# Reshaping a nanobody against a bacterial 5'-deoxynucleotidase

The target, a bacterial 5'-deoxynucleotidase: MNNYNYTSLNSDTIKNIVQFFFEAGMLRYIPRSGYPFLGTGKENVAEHSYRTAIIGYILAKECGANPEHTSLLCLFHDFPEVRIGDLNYINHIYVKANTRKALKDSISGINIGESILSLWDEYSNCQTLEAIFAHDADQLDLALNLKVEQNLGNPYAKNWLENLFSRLKSSLAKELYHVILISDHTDWWYKQKNKRWWETRELKKDDSHKK

The starting nanobody: QVQLQESGGGLVMTGGSLRLSCAVSGRILSIYVVAWFRQAPGKEREFVSGMFWASGNTYSADSVKDRFTISRDKTKNTVYLQMNSLKPEDTAVYYCAALLNAPLSQITRASAADYWGQGTQVTVSS

Computed backbone of the complex, before any changes:
Amino acid sequence: MNNYNYTSLNSDTIKNIVQFFFEAGMLRYIPRSGYPFLGTGKENVAEHSYRTAIIGYILAKECGANPEHTSLLCLFHDFPEVRIGDLNYINHIYVKANTRKALKDSISGINIGESILSLWDEYSNCQTLEAIFAHDADQLDLALNLKVEQNLGNPYAKNWLENLFSRLKSSLAKELYHVILISDHTDWWYKQKNKRWWETRELKKDDSHKK
Amino acid sequence: QVQLQESGGGLVMTGGSLRLSCAVSGRILSIYVVAWFRQAPGKEREFVSGMFWASGNTYSADSVKDRFTISRDKTKNTVYLQMNSLKPEDTAVYYCAALLNAPLSQITRASAADYWGQGTQVTVSS
Repeated sequence: MNNYNYTSLNSDTIKNIVQFFFEAGMLRYIPRSGYPFLGTGKENVAEHSYRTAIIGYILAKECGANPEHTSLLCLFHDFPEVRIGDLNYINHIYVKANTRKALKDSISGINIGESILSLWDEYSNCQTLEAIFAHDADQLDLALNLKVEQNLGNPYAKNWLENLFSRLKSSLAKELYHVILISDHTDWWYKQKNKRWWETRELKKDDSHKK
Repeated sequence: QVQLQESGGGLVMTGGSLRLSCAVSGRILSIYVVAWFRQAPGKEREFVSGMFWASGNTYSADSVKDRFTISRDKTKNTVYLQMNSLKPEDTAVYYCAALLNAPLSQITRASAADYWGQGTQVTVSS
């Protein structure tokens, strides 16, 4: 028998944890509400949060902040949208959501709920380096999708993408944005001419010594 | 909230060299580009050389790219402009500038700079 800390996991708490997991799963059904105004593309909150966490990790790691903590900030930043939806700019003119209450209700009855609330509060306050990088990651995730829509021929993506730059806070995020603007989103896949993966089922090790 | 302080200006003979320094402080995390501009009497400020803050990649005006080199000391947050083969037409007040929000198409424009140093005079005599 391992020496676990059992003081916080009674039967009701375990049931609440499972319901919290089901609630988190609903994020896959919450659409990112800006895409109808763009006219093309789509994204749900769960997939947005996933790539935002990847981007946040990289920003924090490269800049000497805590990459694991930054990823957690990204992962939870939009969790309240399971209950309130993703409210776009137009919605916010007419609707005031009680976002923090929504999160508190979601985490009520799970013992570690206060640490999730603390992550969300840190993100919202945007004062720590990790929160700044998480906010930049959120914007860069959008920039990547807008670039794909622009590359596919949507002329309205350009203006939105250009306006995004002023929202970026960190030097690294601004430089990454510049590279995004000039990127072909298929290059990582179509430009690997030394690898004939679509002709064989085997992947070969990259020979970096050739250059 | 970015502060820039230039130093290293002075009088130098044609063909000589000079190194300018720009000490950068304040909200350094937010800087996109640090760039050198110069202003000769009766002329507008013109771009000389710039550096992307995160990567250290550089770009320079064609008129100086063979003679001037921008660099930095990461540990001191100091940007340098090494000026070689100086000519009388290089005589100007040299300004260090920080660009925070400039689009890529505007990184050589003085109007895109958000913060300026006070300038340092460079005089090239024959």

The site is largely helical, centred on the target's Ser171, Lys174, Glu175 and His178, with Phe165 and Leu172 offering hydrophobic surface. All three binding loops of the nanobody, CDR1 to CDR3, reach it. Numbering runs sequentially along each chain and follows no antibody scheme. Every structure and binding effect here is computed, not measured.

## 1. Ser30 to Asp, Ala54 to Gln

The binder's Ser30 makes a backbone hydrogen bond to target Lys174; its Ala54 makes one to Glu175 and rests against Ser171 and Leu172. Would Ser30 to Asp with Ala54 to Gln be a step backward?

Yes, predicted binding worsens sharply. The variant cannot be placed reliably, so contacts offer no explanation. The starting nanobody remains our working design.

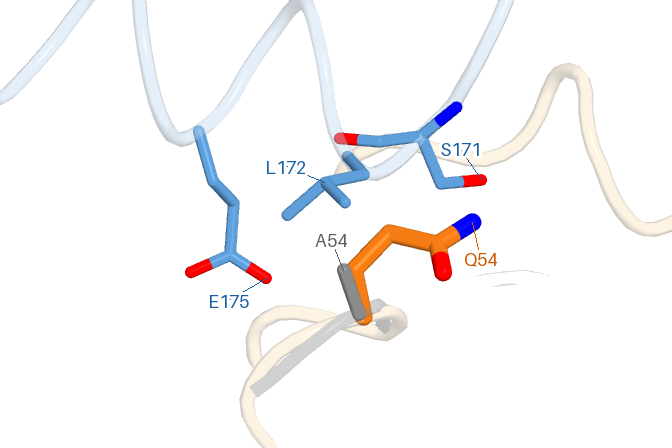
Ala54 to Gln laid onto the earlier pose, with the old side chain gray, the new one orange, and target Ser171, Leu172 and Glu175 blue. Each close-up shows one of several predicted models, with close polar atoms joined by dashes; the text counts only contacts that most of the models share.

## 2. Ser30 to Gln, Ala102 to Phe

While Ser30 bonds to target Lys174, Ala102 in CDR3 only grazes target Phe165. Do Ser30 to Gln and Ala102 to Phe make a better or a worse binder?

A much worse one, by prediction, with no dependable pose. Both substitutions add bulk, but either could be responsible.

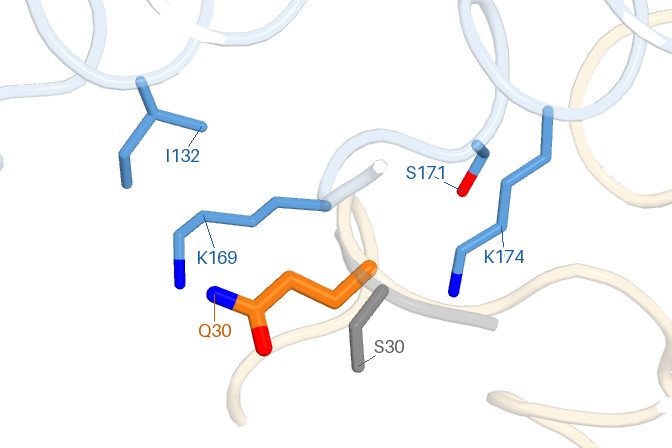
Ser30 to Gln, with target Ile132, Lys169, Ser171 and Lys174.

## 3. Ala54 to Leu, Ser55 to Asp

In CDR2, Ala54 lies against target Ser171 and Leu172, and Ser55 hydrogen-bonds to target Glu175. How do Ala54 to Leu and Ser55 to Asp alter the interaction?

The modelled interaction is greatly diminished and its geometry uncertain. Aspartate may be repelled by Glu175, though leucine could also contribute.

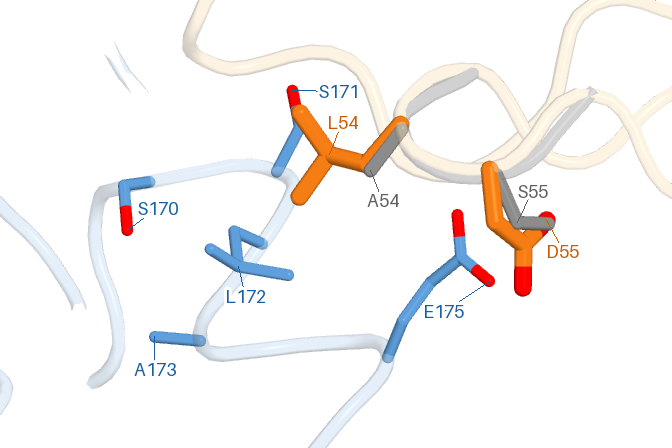
Ala54 to Leu and Ser55 to Asp laid onto the earlier pose, near target Ser171, Leu172 and Glu175.

## 4. Phe52 to Tyr, Ala102 to Asp

The binder's Phe52 leans on target Glu175, and its Ala102 brushes Phe165. Would Phe52 to Tyr with Ala102 to Asp set us back?

No, it is a predicted step forward, and this variant becomes the working design. Both positions keep their contacts, while binder Leu104 leaves target His178, so the contacts do not explain the gain. More polar side chains may simply suit this partly charged surface.

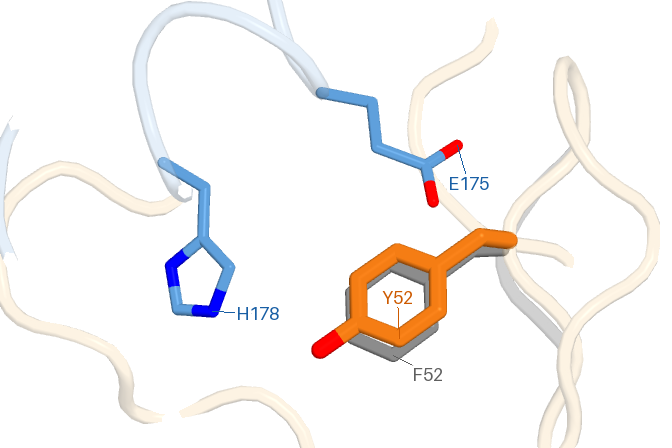
Phe52 to Tyr beside target Glu175 and His178.

## 5. Pro103 to Phe, Ser105 to Gly

In CDR3, Pro103 lightly touches target Glu162, Phe165 and Leu181, and Ser105 skims target His178. Is the binder better or worse with Pro103 to Phe and Ser105 to Gly?

Far worse in the prediction, without a trustworthy pose. Removing proline and adding glycine both free the backbone, which may loosen the loop.

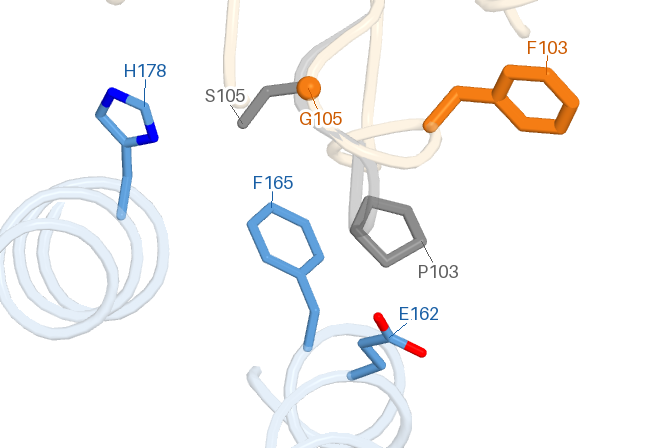
Pro103 to Phe and Ser105 to Gly laid onto the earlier pose, with target Glu162, Phe165 and His178.

## 6. Ser30 to Gln, Ser55 to Met

These two binder serines hydrogen-bond to target Lys174 and Glu175, respectively. What do Ser30 to Gln and Ser55 to Met do to the interaction?

They are predicted to weaken it severely, leaving the placement unclear. Methionine lacks a hydroxyl to offer Glu175, and glutamine may fit poorly at position 30.

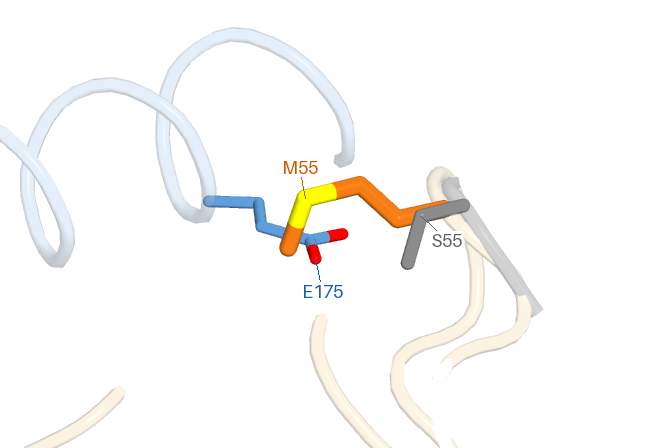
Ser55 to Met laid onto the earlier pose, beside target Glu175.

## 7. Ala54 to Tyr, Asp102 to Gly

The binder's Ala54 still sits against target Ser171 and Leu172, and its Asp102 just reaches Phe165. Would Ala54 to Tyr with Asp102 to Gly be a step backward?

Yes, computed binding worsens. Tyr54 keeps the packing and adds hydrogen bonds to target Glu62 and Glu175, while Gly102 still grazes Phe165. Binder Leu104 regains target His178, but binder Leu29 loses Ile132. Perhaps a more flexible CDR3 costs more than the new bonds repay.

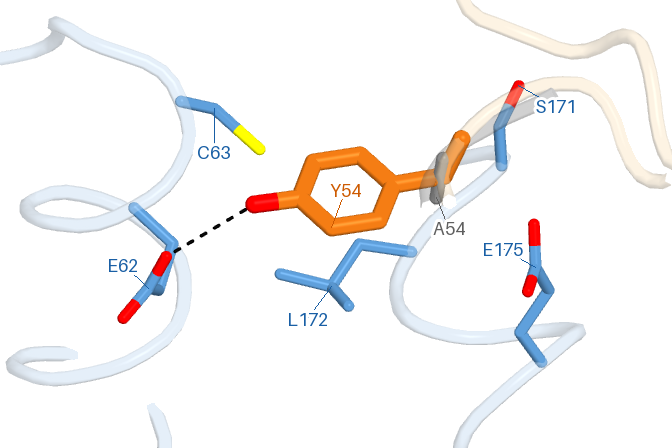
Ala54 to Tyr among target Glu62, Ser171, Leu172 and Glu175.

## 8. Ile28 to Leu, Tyr52 to Gly

Ile28 in CDR1 scarcely meets target Ser171, whereas Tyr52 in CDR2 rests on target Glu175. Do Ile28 to Leu and Tyr52 to Gly give a better or a worse binder?

A far worse predicted binder, with no settled pose. Removing the ring plausibly leaves a gap over Glu175, although its effect is not isolated.

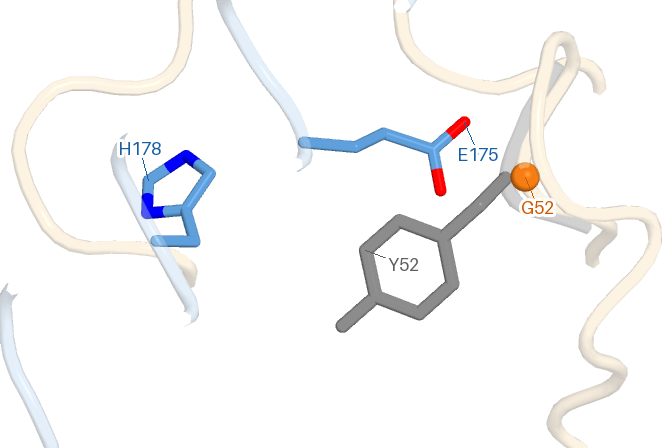
Tyr52 to Gly, with target Glu175 and His178.

## 9. Ile28 to Ser, Ala54 to Pro

Both binder residues meet target Ser171, Ile28 faintly, and Ala54 also touches Leu172. How do Ile28 to Ser and Ala54 to Pro change the interaction?

Expected binding falls steeply, and no reliable arrangement emerges. Proline restricts the backbone and might distort CDR2.

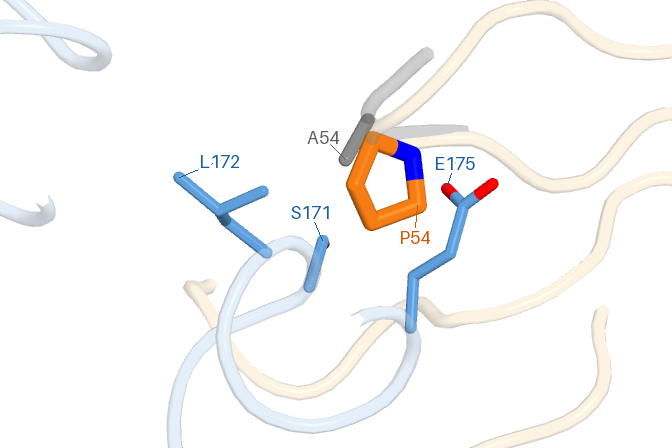
Ala54 to Pro laid onto the earlier pose, near target Ser171, Leu172 and Glu175.

## 10. Leu29 to Trp, Tyr32 to Leu

In CDR1, Leu29 contacts target Ile132, Phe133 and Ser170 and makes backbone hydrogen bonds with Ser171. Nearby Tyr32 covers target Phe165, Lys174 and Glu175. Would Leu29 to Trp with Tyr32 to Leu lose ground?

No, it is a large predicted advance, and both substitutions join the working design. Trp29 keeps the backbone bonds but loses the packing, and Leu32 lies against Lys174, Glu175 and His178. Binder Ser30 gains hydrogen bonds to target Lys174 and the Lys169 backbone, and binder Tyr52 gains one to His178. The smaller residue at 32 may let neighbouring polar groups settle into place, but neither substitution can take sole credit.

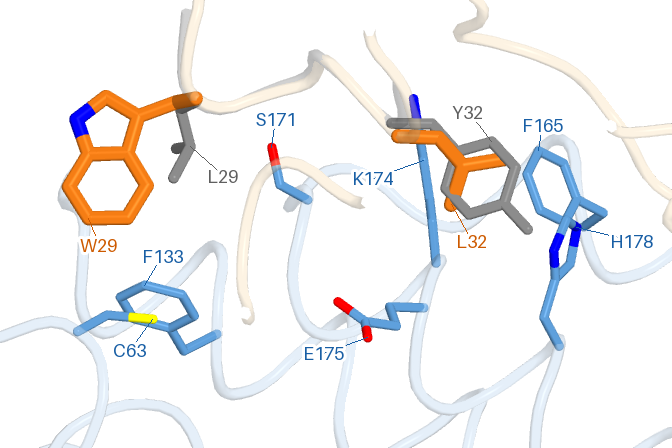
Leu29 to Trp and Tyr32 to Leu, with target Phe133, Phe165, Ser171, Lys174, Glu175 and His178.

## 11. Ser30 to Asn, Pro103 to Thr

The binder's Ser30 now bonds to target Lys169, Ser171 and Lys174. Its Pro103 presses on Glu162 and Phe165, with a backbone hydrogen bond to Tyr177. Is the binder better or worse for Ser30 to Asn and Pro103 to Thr?

Worse, as modelled. Asn30 retains only a backbone bond to Lys174, and Thr103 bonds to Tyr177 without proline's packing. Other contacts shift, including new hydrogen bonds from binder Asn57 and Asn101, but these apparently do not compensate.

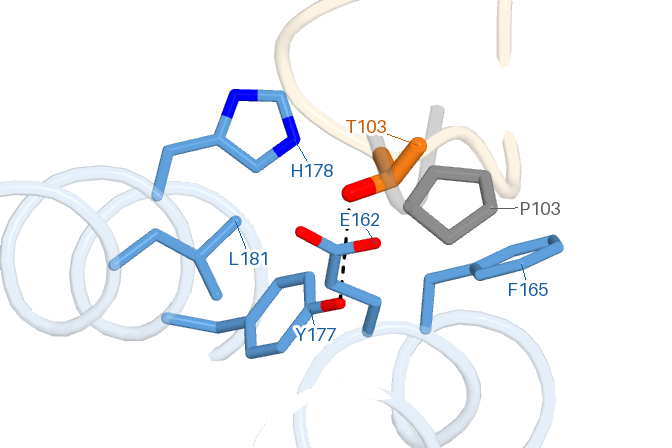
Pro103 to Thr among target Glu162, Phe165 and Tyr177.

## 12. Tyr52 to Leu, Leu100 to Val

The binder's Tyr52 lies against target Glu175 and His178, hydrogen-bonding to the latter; its Leu100 makes a backbone bond to Lys174. How do Tyr52 to Leu and Leu100 to Val affect the interaction?

The computed interaction is much diminished. Val100 keeps the backbone bond, but Leu52 touches only Glu175, and binder Ser30 loses its recently gained bonds. Losing tyrosine's ring and hydroxyl at His178 seems the likelier cause.

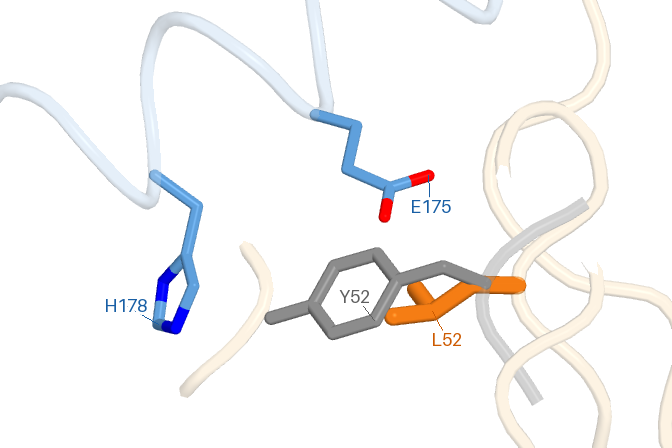
Tyr52 to Leu beside target Glu175 and His178.

## 13. Asp102 to Asn, Leu104 to Arg

In CDR3, Asp102 meets target His178 through packing and a backbone hydrogen bond, and Leu104 leans on target Glu162. Would Asp102 to Asn with Leu104 to Arg be a step backward?

Yes, a long one in predicted binding. Yet both positions keep their contacts, and Arg104 adds a salt bridge to Glu162. The contacts leave this unexplained, though exposed salt bridges often contribute little because water competes for both charges.

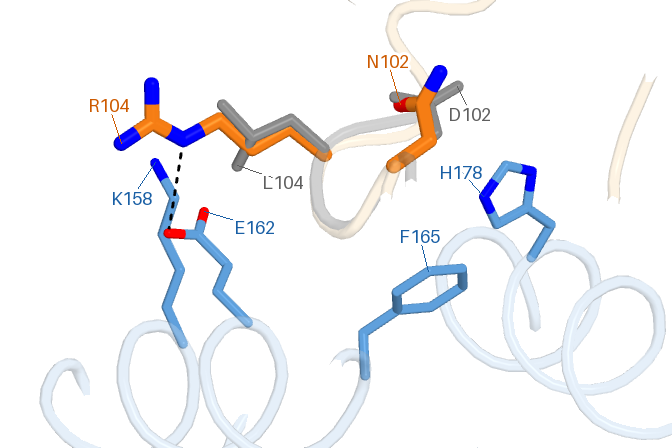
Asp102 to Asn and Leu104 to Arg, with target Lys158, Glu162, Phe165 and His178.

## 14. Leu32 to Tyr, Ile107 to Val

The binder's Leu32 contacts target Lys174, Glu175 and His178, while its Ile107 only brushes His178. Do Leu32 to Tyr and Ile107 to Val make a better or a worse binder?

A much worse one is predicted. Val107 has no lasting contact, and Tyr32 trades His178 for Phe165. Binder Trp29 and Ala54 gain contacts, but the hydrogen bonds that Ser30 and Tyr52 acquired in variant 10 disappear. This suggests that Leu32 supports those bonds, although Val107 clouds the comparison.

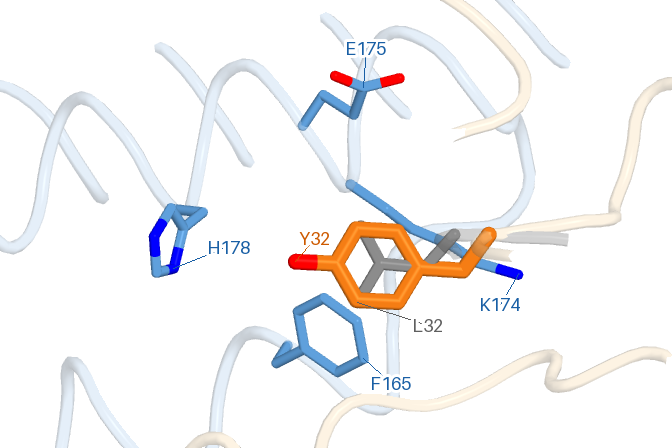
Leu32 to Tyr among target Phe165, Lys174, Glu175 and His178.

## 15. Leu32 to Ile, Tyr52 to Phe

Both binder residues touch target Glu175 and His178, with Tyr52 hydrogen-bonding to the histidine. How do Leu32 to Ile and Tyr52 to Phe alter the interaction?

Predicted binding drops sharply, and the pose is uncertain. Phenylalanine lacks the hydroxyl and isoleucine branches closer to the backbone; either difference might upset a close fit.

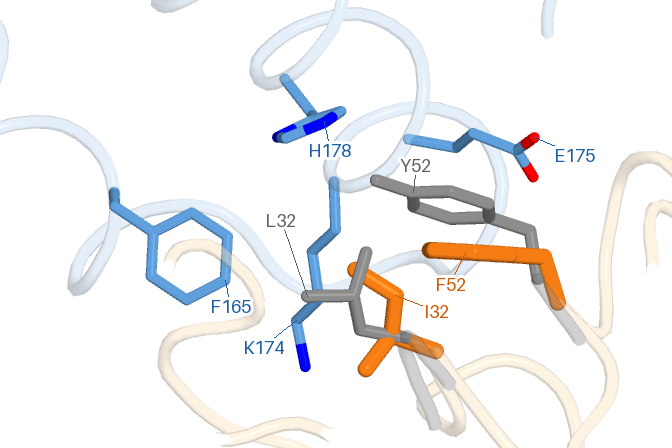
Leu32 to Ile and Tyr52 to Phe, with target Phe165, Lys174, Glu175 and His178.

## 16. Leu32 to Ile, Ser55 to Arg

The binder's Leu32 spans target Lys174, Glu175 and His178, and its Ser55 hydrogen-bonds to Glu175. Would Leu32 to Ile with Ser55 to Arg set us back?

Yes, modelled binding is far weaker, with no credible placement. Arginine complements glutamate in charge but may be too long here, and isoleucine is again a suspect.

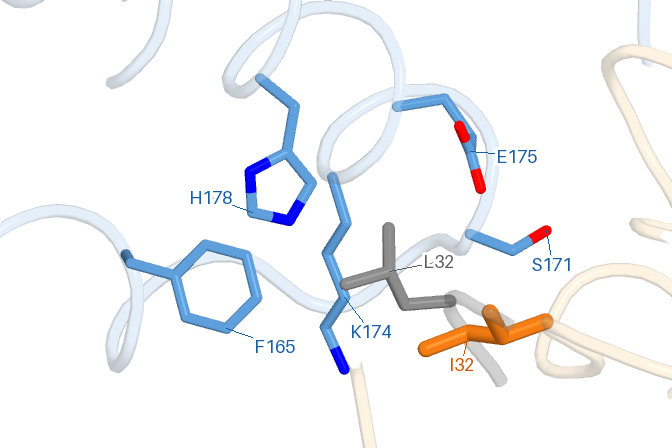
Leu32 to Ile near target Lys174, Glu175 and His178.

## What this target wants

The best design is variant 10, predicted to bind far better than the start, with a confidently modelled interface. It carries Leu29 to Trp, Tyr32 to Leu, Phe52 to Tyr and Ala102 to Asp.

Its sequence: QVQLQESGGGLVMTGGSLRLSCAVSGRIWSILVVAWFRQAPGKEREFVSGMYWASGNTYSADSVKDRFTISRDKTKNTVYLQMNSLKPEDTAVYYCAALLNDPLSQITRASAADYWGQGTQVTVSS

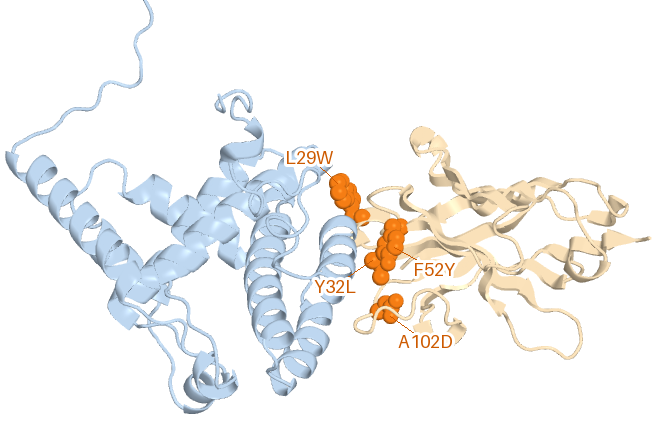
The final complex, target pale blue and binder pale orange, with side chains that differ from the start as orange spheres.

In CDR1, the predictions favor backbone hydrogen bonds from residues 28 to 31 to target Ser171, and a small hydroxyl-bearing Ser30 for target Lys169 and Lys174. They favor leucine at binder position 32 and tyrosine at 52, both against target Glu175 and His178, with the tyrosine hydrogen-bonding to the histidine.

They also favor the binder's compact Ala54 against target Ser171 and Leu172, its Ser55 as a neutral partner for Glu175, and its rigid Pro103 against Glu162 and Phe165. Binder Trp29 and Asp102 belong to the favored combination, though their separate contributions are unknown.

The predictions discourage enlarging binder residues 30, 54 or 55, replacing Leu32 or Tyr52, and loosening CDR3, with the caution that every substitution came paired with another. Nor do they reliably reward an added hydrogen bond or salt bridge: preserving the existing network appears to matter more.